Mutating a minibinder against a bacterial STAS/SEC14 domain-containing protein

Target sequence: MTIDVKGWPIVQMCFRGVITQPQFEHWLATLTDCIARNEPFAVITLSEEPLTLPDGYRQLEAVWYKQYKQPFASACKGLARIASDDAQFAKLNTPAMHKAWGCPYFVCRDLASAERWAAEQL

Starting binder, 66 residues: MDKLSEILDKMYDDEDVKEVIKIYLFFDVLFRNGVDLESFSKEEKEEFKKKIKKAKKTGNYDIIDE

Predicted starting complex, target first:
């Protein structure tokens, strides 16, 4: 399973391996479905390394962003990142990343911490 | 996003470039492991700017990763 999305209103997303274009498009559609529920939610993301994205993924990102970024960011009450190791933790847990997201943002090393924090944002 | 806009205004003066970078950072924060754009050298910033402009003109965004 290259992309695994489960749970509500705490949405857990796990990424690994070689992601195909149809898998990436389906994931973006899943994000759109979160908006369509018309309820507050929070996101937990774990991305393993290496992660290979399909040709054209930036175009897909740009198209989705123009339509859905604002309603997504409005409904998403927090984002927790689970870092697999200390190097990933350091990359994700910077002042710049905390500022860039524009809503509550948390970096941790385990699912229990991520779930506890995400629940507090709802 | 006000704070992100402040950071980008210090680094870039092109609105199209800043827009693409906002998209890039949104998805970096959401699920990728990201690149610290503030650590780029002057030459890397210029190359990145050229790639972004070409990608917007042609619709081929894969060149940003080259």
């Amino acid at each position: 399973m290259t992309i695994d999305v489960k749970g509500w209103p705490i949405v857990q997303m796990c990424f690994r391996g070689v992601i195909t274009q149809p898998q990436f498009e389906h994931w973006l559609a899943t994000l759109t479905d979160c908006i369509a529920r018309n309820e507050p939610f929070a996101v937990i993301t774990l991305s393993e390394e290496p992660l290979t994205l399909p040709d054209g993924y930036r175009q897909l990102e740009a198209v989705w962003y123009k339509q859905y970024k604002q309603p997504f960011a409005s409904a998403c009450k927090g984002l927790a990142r689970i870092a697999s190791d200390d190097a990933q933790f350091a990359k994700l847990n910077t002042p710049a990343m905390h500022k860039a997201w524009g809503c509550p943002y948390f970096v941790c090393r385990d699912l229990a911490s991520a779930e506890r924090w995400a629940a507090e944002q709802l | 996003m006000d704070k992100l806009s402040e950071i980008l205004d210090k680094m870039y003066d092109d609105e199209d470039v800043k827009e693409v970078i906002k998209i890039y950072l949104f998805f970096d924060v959401l699920f990728r492991n990201g690149v610290d754009l503030e650590s780029f050298s002057k030459e890397e910033k210029e190359e990145f700017k050229k790639k972004i402009k070409k990608a917007k003109k042609t619709g081929n965004y894969d060149i940003i990763d080259e």

The site is a hydrophobic pocket framed by target helices, which supply Trp27, Trp64 and Tyr65, and by strands carrying Met13, Phe15 and Thr45. Target Arg58, Glu61 and Arg81 add charge. The binder inserts the end of its second helix and the following loop here, while its first helix lies against target Lys99 and Ala100 and its fourth near target Arg58. All structures and outcomes below are model predictions, with no experiment behind them. Each variant is made from, and compared with, the incumbent, the best design so far.

The first mutation is L30F. Binder Leu30, at the end of the second helix, touches target Met13, Trp27 and Trp101, and its backbone hydrogen-bonds to Thr45. The variant ranks better and becomes the incumbent. The phenylalanine keeps these contacts and adds target Phe15, Leu31, Phe72 and Leu79. It probably fills the pocket more completely, although a few polar contacts in the following binder loop are lost.

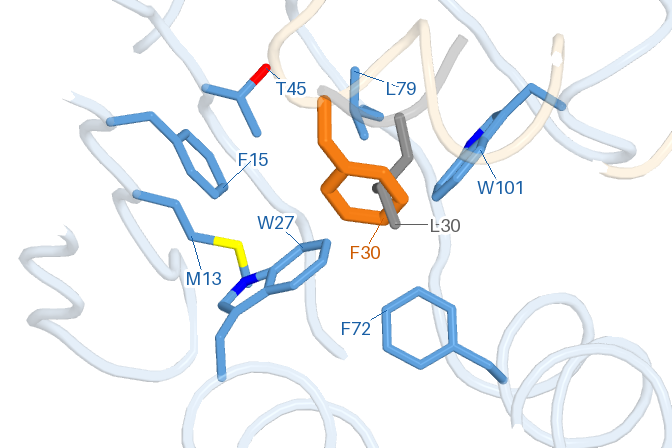
L30F, with the old side chain in gray, the new one in orange and target residues, including Met13, Trp27 and Trp101, in blue. Only one of the repeated predictions is pictured each time, with dashes for its possible hydrogen bonds; the discussion ignores those that don't recur across predictions.

D28Y replaces a second-helix aspartate that, in the incumbent, forms a salt bridge with target Arg58 and a backbone hydrogen bond to Arg81. This is predicted to weaken binding. Tyrosine keeps the backbone bond and rests against target Met97, which apparently does not repay the lost charge pair.

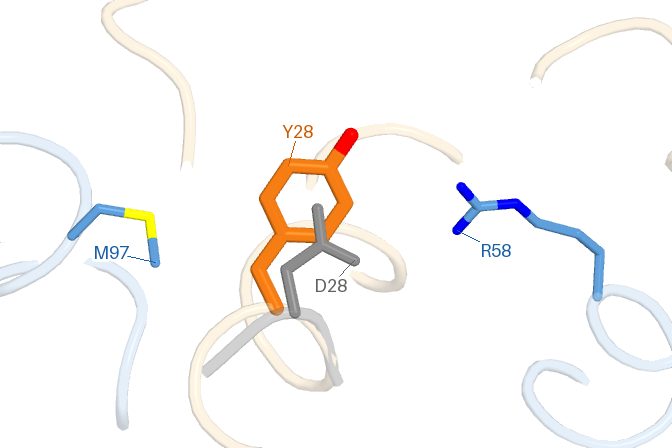
D28Y with target Arg58 and Met97.

V29G removes the next side chain along. Binder Val29 contacts target Leu79, Trp101 and Tyr105, and bonds to Arg81 through its backbone. The variant ranks higher and is carried forward. Glycine retains only the backbone bond, so the contacts offer little explanation. It may relieve crowding or let the helix end turn more easily.

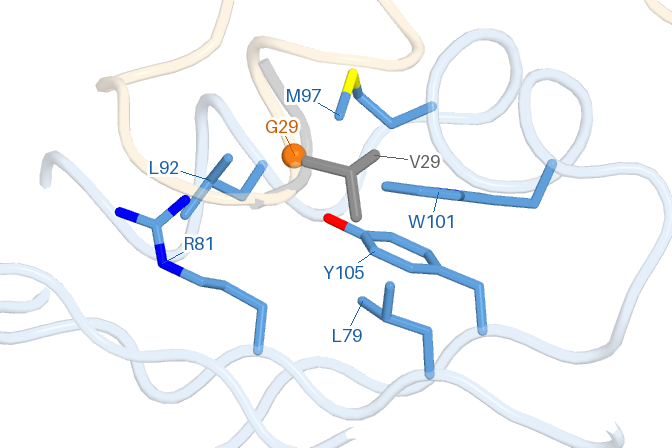
V29G among target Leu79, Arg81, Trp101 and Tyr105.

D62E lengthens an acid in the binder's fourth helix. Asp62 lies against the like-charged target Asp55 and hydrogen-bonds to the backbone of Gly56. The mutation is predicted to be neutral and is not kept. Glutamate leaves Asp55 and bonds to the backbones of target Gly56 and Tyr57, while binder Arg32 loses its hydrogen bond to Tyr57. These changes may cancel.

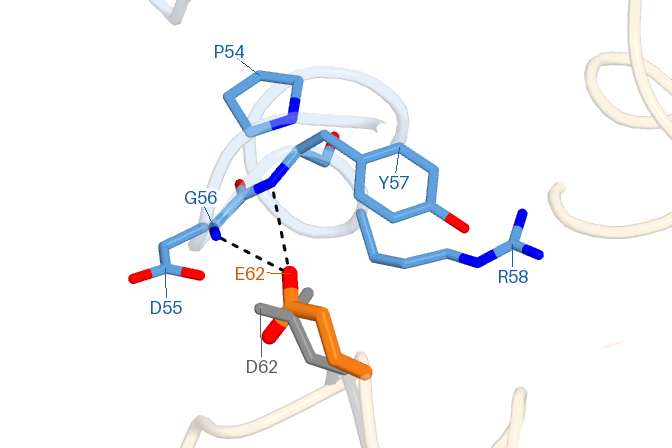
D62E beside target Asp55, Gly56 and Tyr57.

F30E changes the binder residue surrounded by target Met13, Phe15, Trp27, Leu31, Phe72, Leu79 and Trp101. The variant ranks far worse. Glutamate forms a salt bridge with target Arg81 but gives up most of those hydrophobic neighbors, and its backbone bond moves from Thr45 to Ser47. Binder Asp28 and Phe31 also lose backbone bonds to the target. Burying a charge and disturbing these bonds probably cost much more than the salt bridge returns.

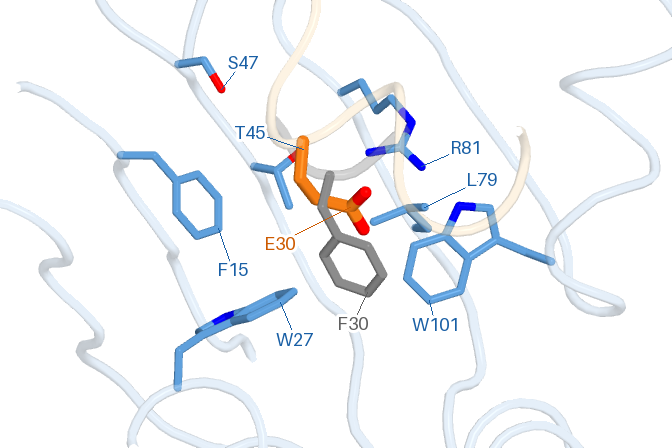
F30E with target Phe15, Thr45, Ser47, Arg81 and Trp101.

F30Q places an amide at the same position, again replacing the ring that spans the pocket from target Met13 to Trp101. The ranking is essentially unchanged, and Phe30 stays. Glutamine touches just Trp27, Leu79 and Trp101 of the target but preserves the backbone bond to Thr45. Since it is nearly the shape of glutamate, charge is the likelier cause of the F30E penalty. Why it matches phenylalanine, when leucine does not, is unclear from the contacts.

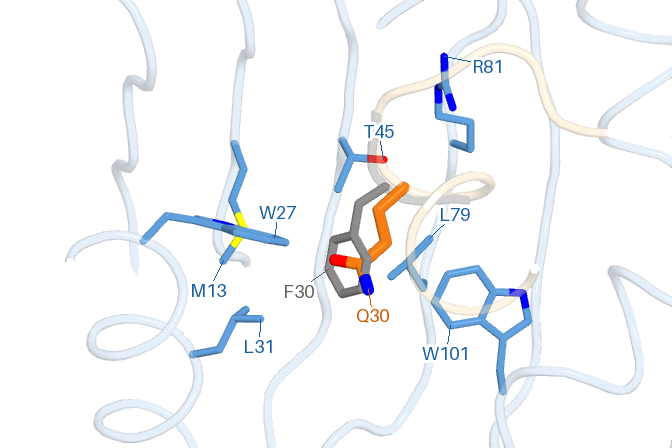
F30Q with target Trp27, Thr45, Leu79 and Trp101.

L25F enlarges a second-helix leucine that rests on target Ala96 and Met97. It is predicted to be deleterious. The ring keeps both neighbors and reaches target Ala100, but binder Phe30, Asp36 and Glu38 lose touch with target Leu79, Thr94 and Pro95, respectively. The extra bulk may shift the binder, despite new loop contacts with target Lys91.

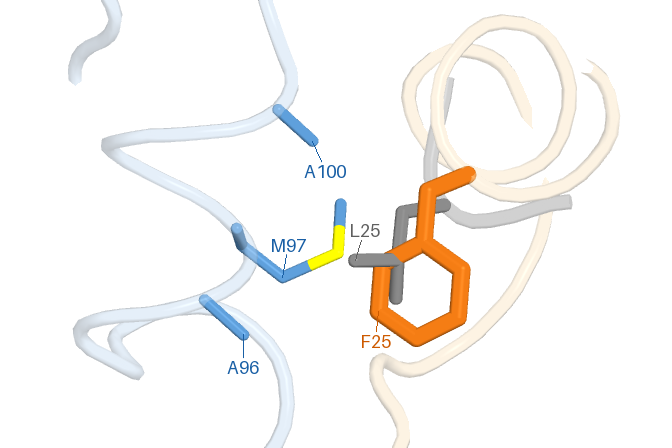
L25F against target Ala96, Met97 and Ala100.

F27Y adds a hydroxyl to a second-helix ring lodged among target Trp27, Leu28, Glu61, Trp64 and Tyr65. This variant ranks lower. Tyrosine hydrogen-bonds to the backbone of target Glu61 but no longer contacts Trp64. One new bond probably cannot pay for burying a polar group and loosening the aromatic fit.

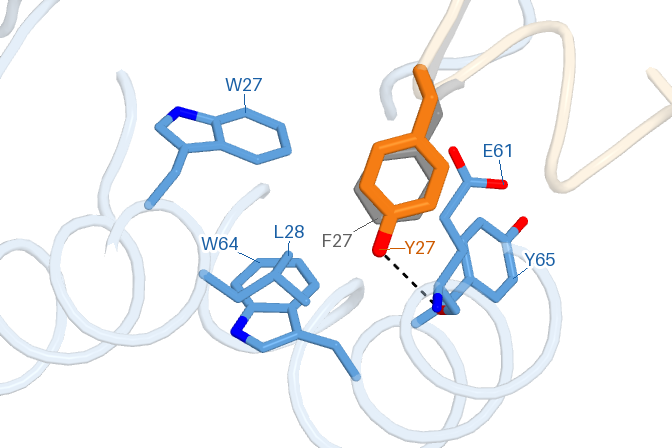
F27Y among target Trp27, Leu28, Glu61, Trp64 and Tyr65.

G34W alters the binder loop after the second helix, where Gly34 only grazes target Lys91 and Leu92. The mutation is predicted to be severely damaging. Tryptophan meets target Met97, while binder Leu4 and Ile7 lose contact with Ala96, and Ile7 also with Pro95. The indole may wedge the first helix away from this target surface, or the loop may need a backbone shape that favors glycine.

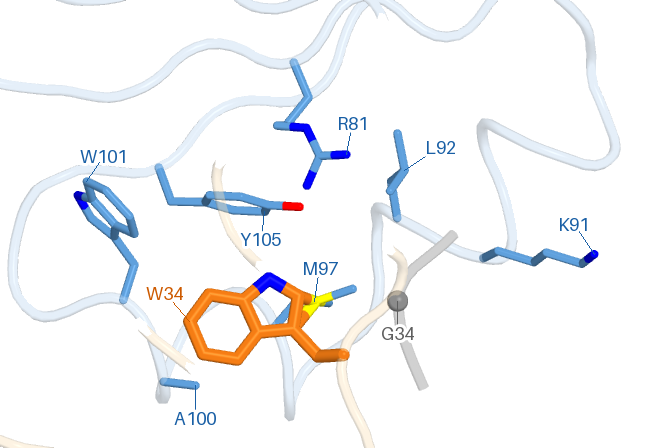
G34W near target Lys91, Leu92 and Met97.

F26I exchanges a second-helix ring for a branched aliphatic group. Binder Phe26 sits among target Trp64, Tyr65, Lys69, Phe72 and Trp101. Predicted binding weakens. Isoleucine keeps Tyr65 and Trp101 and picks up Ala100, but misses the other three, and the salt bridge from binder Asp28 to target Arg58 disappears. This aromatic cluster seems to need the reach of a ring.

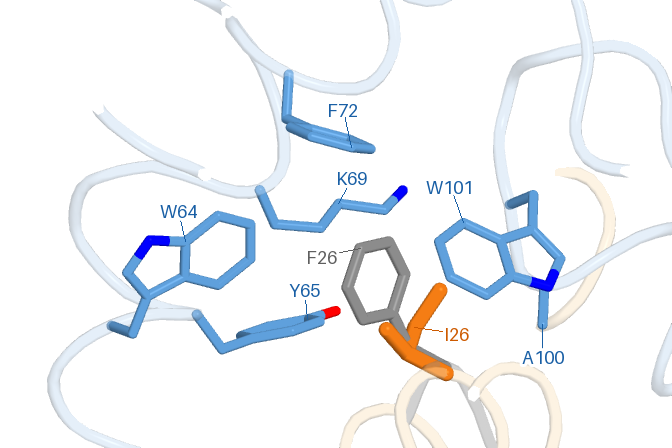
F26I with target Trp64, Tyr65, Lys69, Phe72 and Trp101.

F31E mutates the start of the binder loop. Phe31 contacts target Phe15, Phe24, Trp27, Leu51, Leu53 and Tyr57, and its backbone bonds to Ser47. The variant ranks worse. Glutamate holds the backbone bond but packs only against Phe15 and Leu53, and it lies near the target's own Glu61. A charge in nonpolar surroundings, with a like charge close by, is the probable cause.

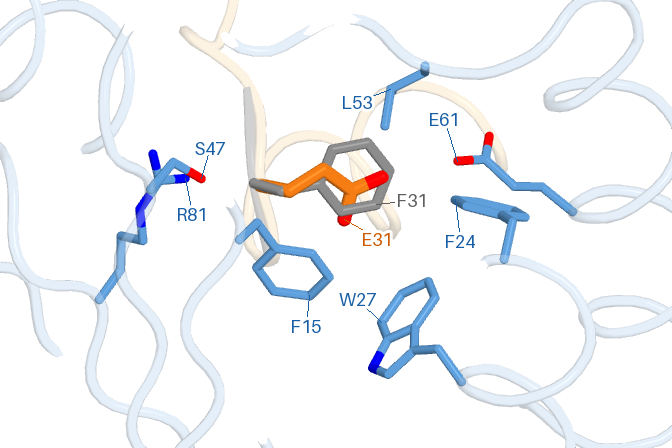
F31E with target Phe15, Phe24, Trp27, Leu53 and Glu61.

D28E adds a methylene to the binder acid that pairs with target Arg58 and bonds through its backbone to Arg81. It is predicted to be advantageous and gives the new incumbent. Both interactions persist, binder Arg32 now packs against target Tyr57, and binder Val35 gains a backbone hydrogen bond with target Lys91. The longer side chain may hold the salt bridge while letting the loop settle. Together with D28Y, this suggests that the negative charge matters here.

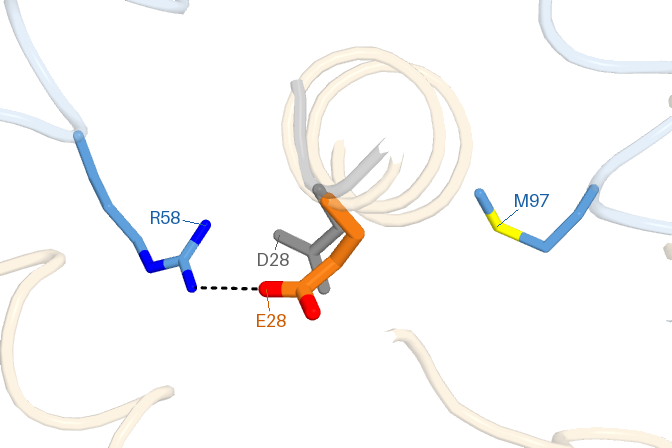
D28E with target Arg58 and Met97.

L4F is in the binder's first helix, where Leu4 covers target Ala96, Lys99 and Ala100. The variant ranks lower. Phenylalanine loses Ala96 and finds no new partner, so leucine probably fits this stretch of target helix more closely.

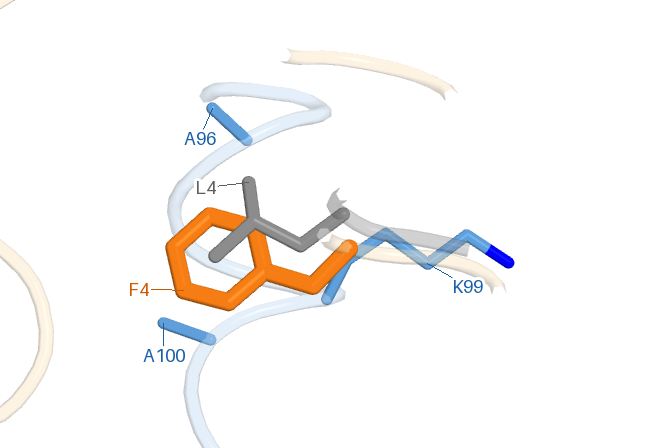
L4F against target Ala96, Lys99 and Ala100.

K22F replaces a second-helix lysine that only brushes target Tyr65. The mutation is predicted to be deleterious. The ring makes no closer contact with Tyr65, although binder Glu28 now touches target Met97. The interface does not explain the drop, and an exposed hydrophobic group may simply suit the binder less well.

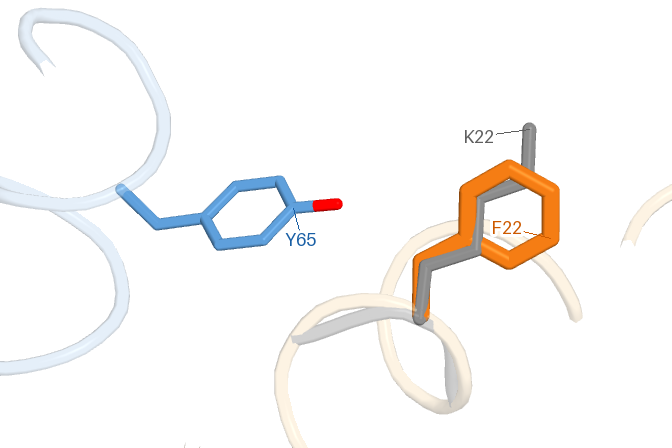
K22F near target Tyr65.

D36N removes the charge from a binder loop residue lying against target Thr94. It is predicted to be tolerated, without a gain, and the incumbent stands. Asparagine makes the same contact, which suggests that the charge contributes little.

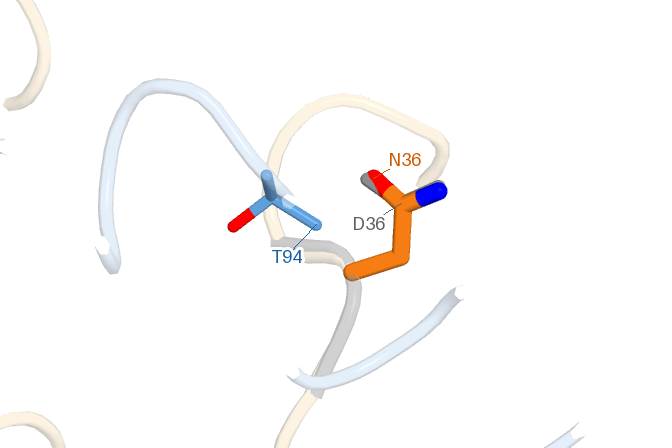
D36N beside target Thr94.

F31I returns to the binder loop ring that, in the present incumbent, touches target Phe15, Phe24, Trp27, Leu51 and Leu53. The variant ranks about level and is not adopted. Isoleucine loses the two leucines but keeps the three aromatic partners and the backbone bond to target Ser47. Compared with F31E, this suggests that hydrophobic contact with those rings matters more than having a ring on the binder.

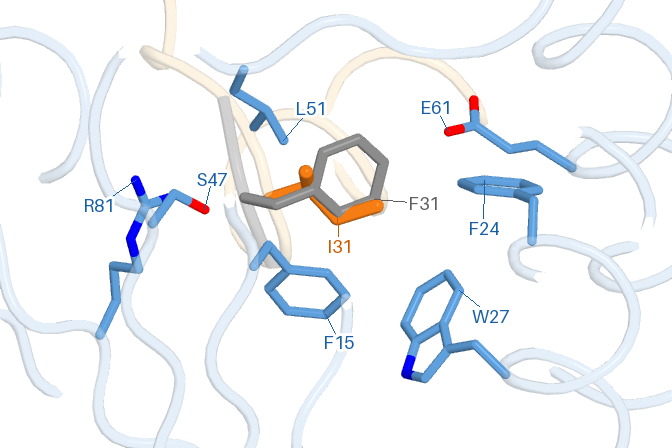
F31I with target Phe15, Phe24, Trp27, Ser47 and Leu51.

R32G strips the side chain from the next loop position. Binder Arg32 packs against and hydrogen-bonds to target Tyr57, pairs with Glu61, sits near the like-charged Arg58 and bonds through its backbone to Arg81. The predicted effect is neutral, so arginine stays. Only the backbone bond survives, but binder Gly29 gains one to target Thr45 and binder Phe30 regains target Phe15. These gains, with relief from repulsion by Arg58, may offset the losses.

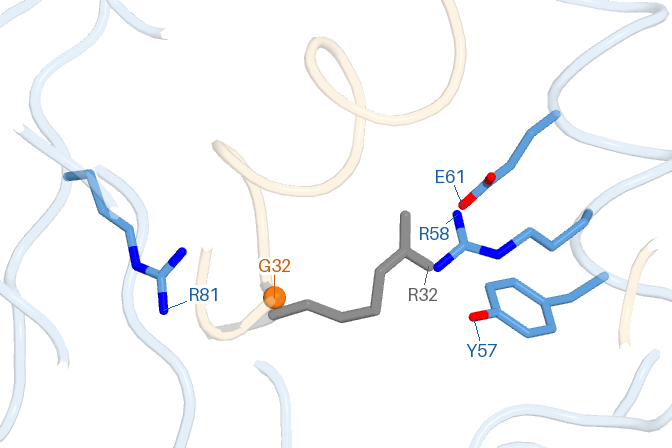
R32G with target Tyr57, Arg58, Glu61 and Arg81.

The best design carries L30F, V29G and D28E, three adjacent mutations at the end of the second helix. It ranks far better than the starting binder, and its interface is predicted with confidence.

Final binder: MDKLSEILDKMYDDEDVKEVIKIYLFFEGFFRNGVDLESFSKEEKEEFKKKIKKAKKTGNYDIIDE

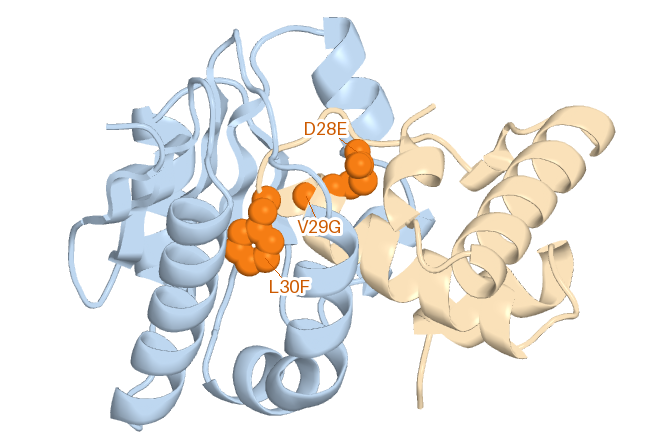
The final complex, with the target in pale blue, the binder in pale orange and side chains that differ from the start as orange spheres.

The predictions favor a binder that fills this target's pocket with uncharged side chains at positions 26, 27, 30 and 31, while its backbone hydrogen-bonds to target Thr45, Ser47 and Arg81. Phenylalanine is preferred over isoleucine at 26 and over tyrosine at 27. Position 30 does best with phenylalanine or glutamine, and 31 with phenylalanine or isoleucine. Between them, the favored residues are an acid at 28, preferably glutamate, to meet target Arg58, and glycine at 29. Leucines at binder positions 4 and 25 suit the target helix around Ala96, and glycine suits loop position 34. Binder positions 32, 36 and 62 accept the substitutions tried.

The predictions argue most strongly against a negative charge at binder position 30 and tryptophan at 34. They also disfavor a negative charge at 31 and aromatic rings at 4, 22, 25 and 28.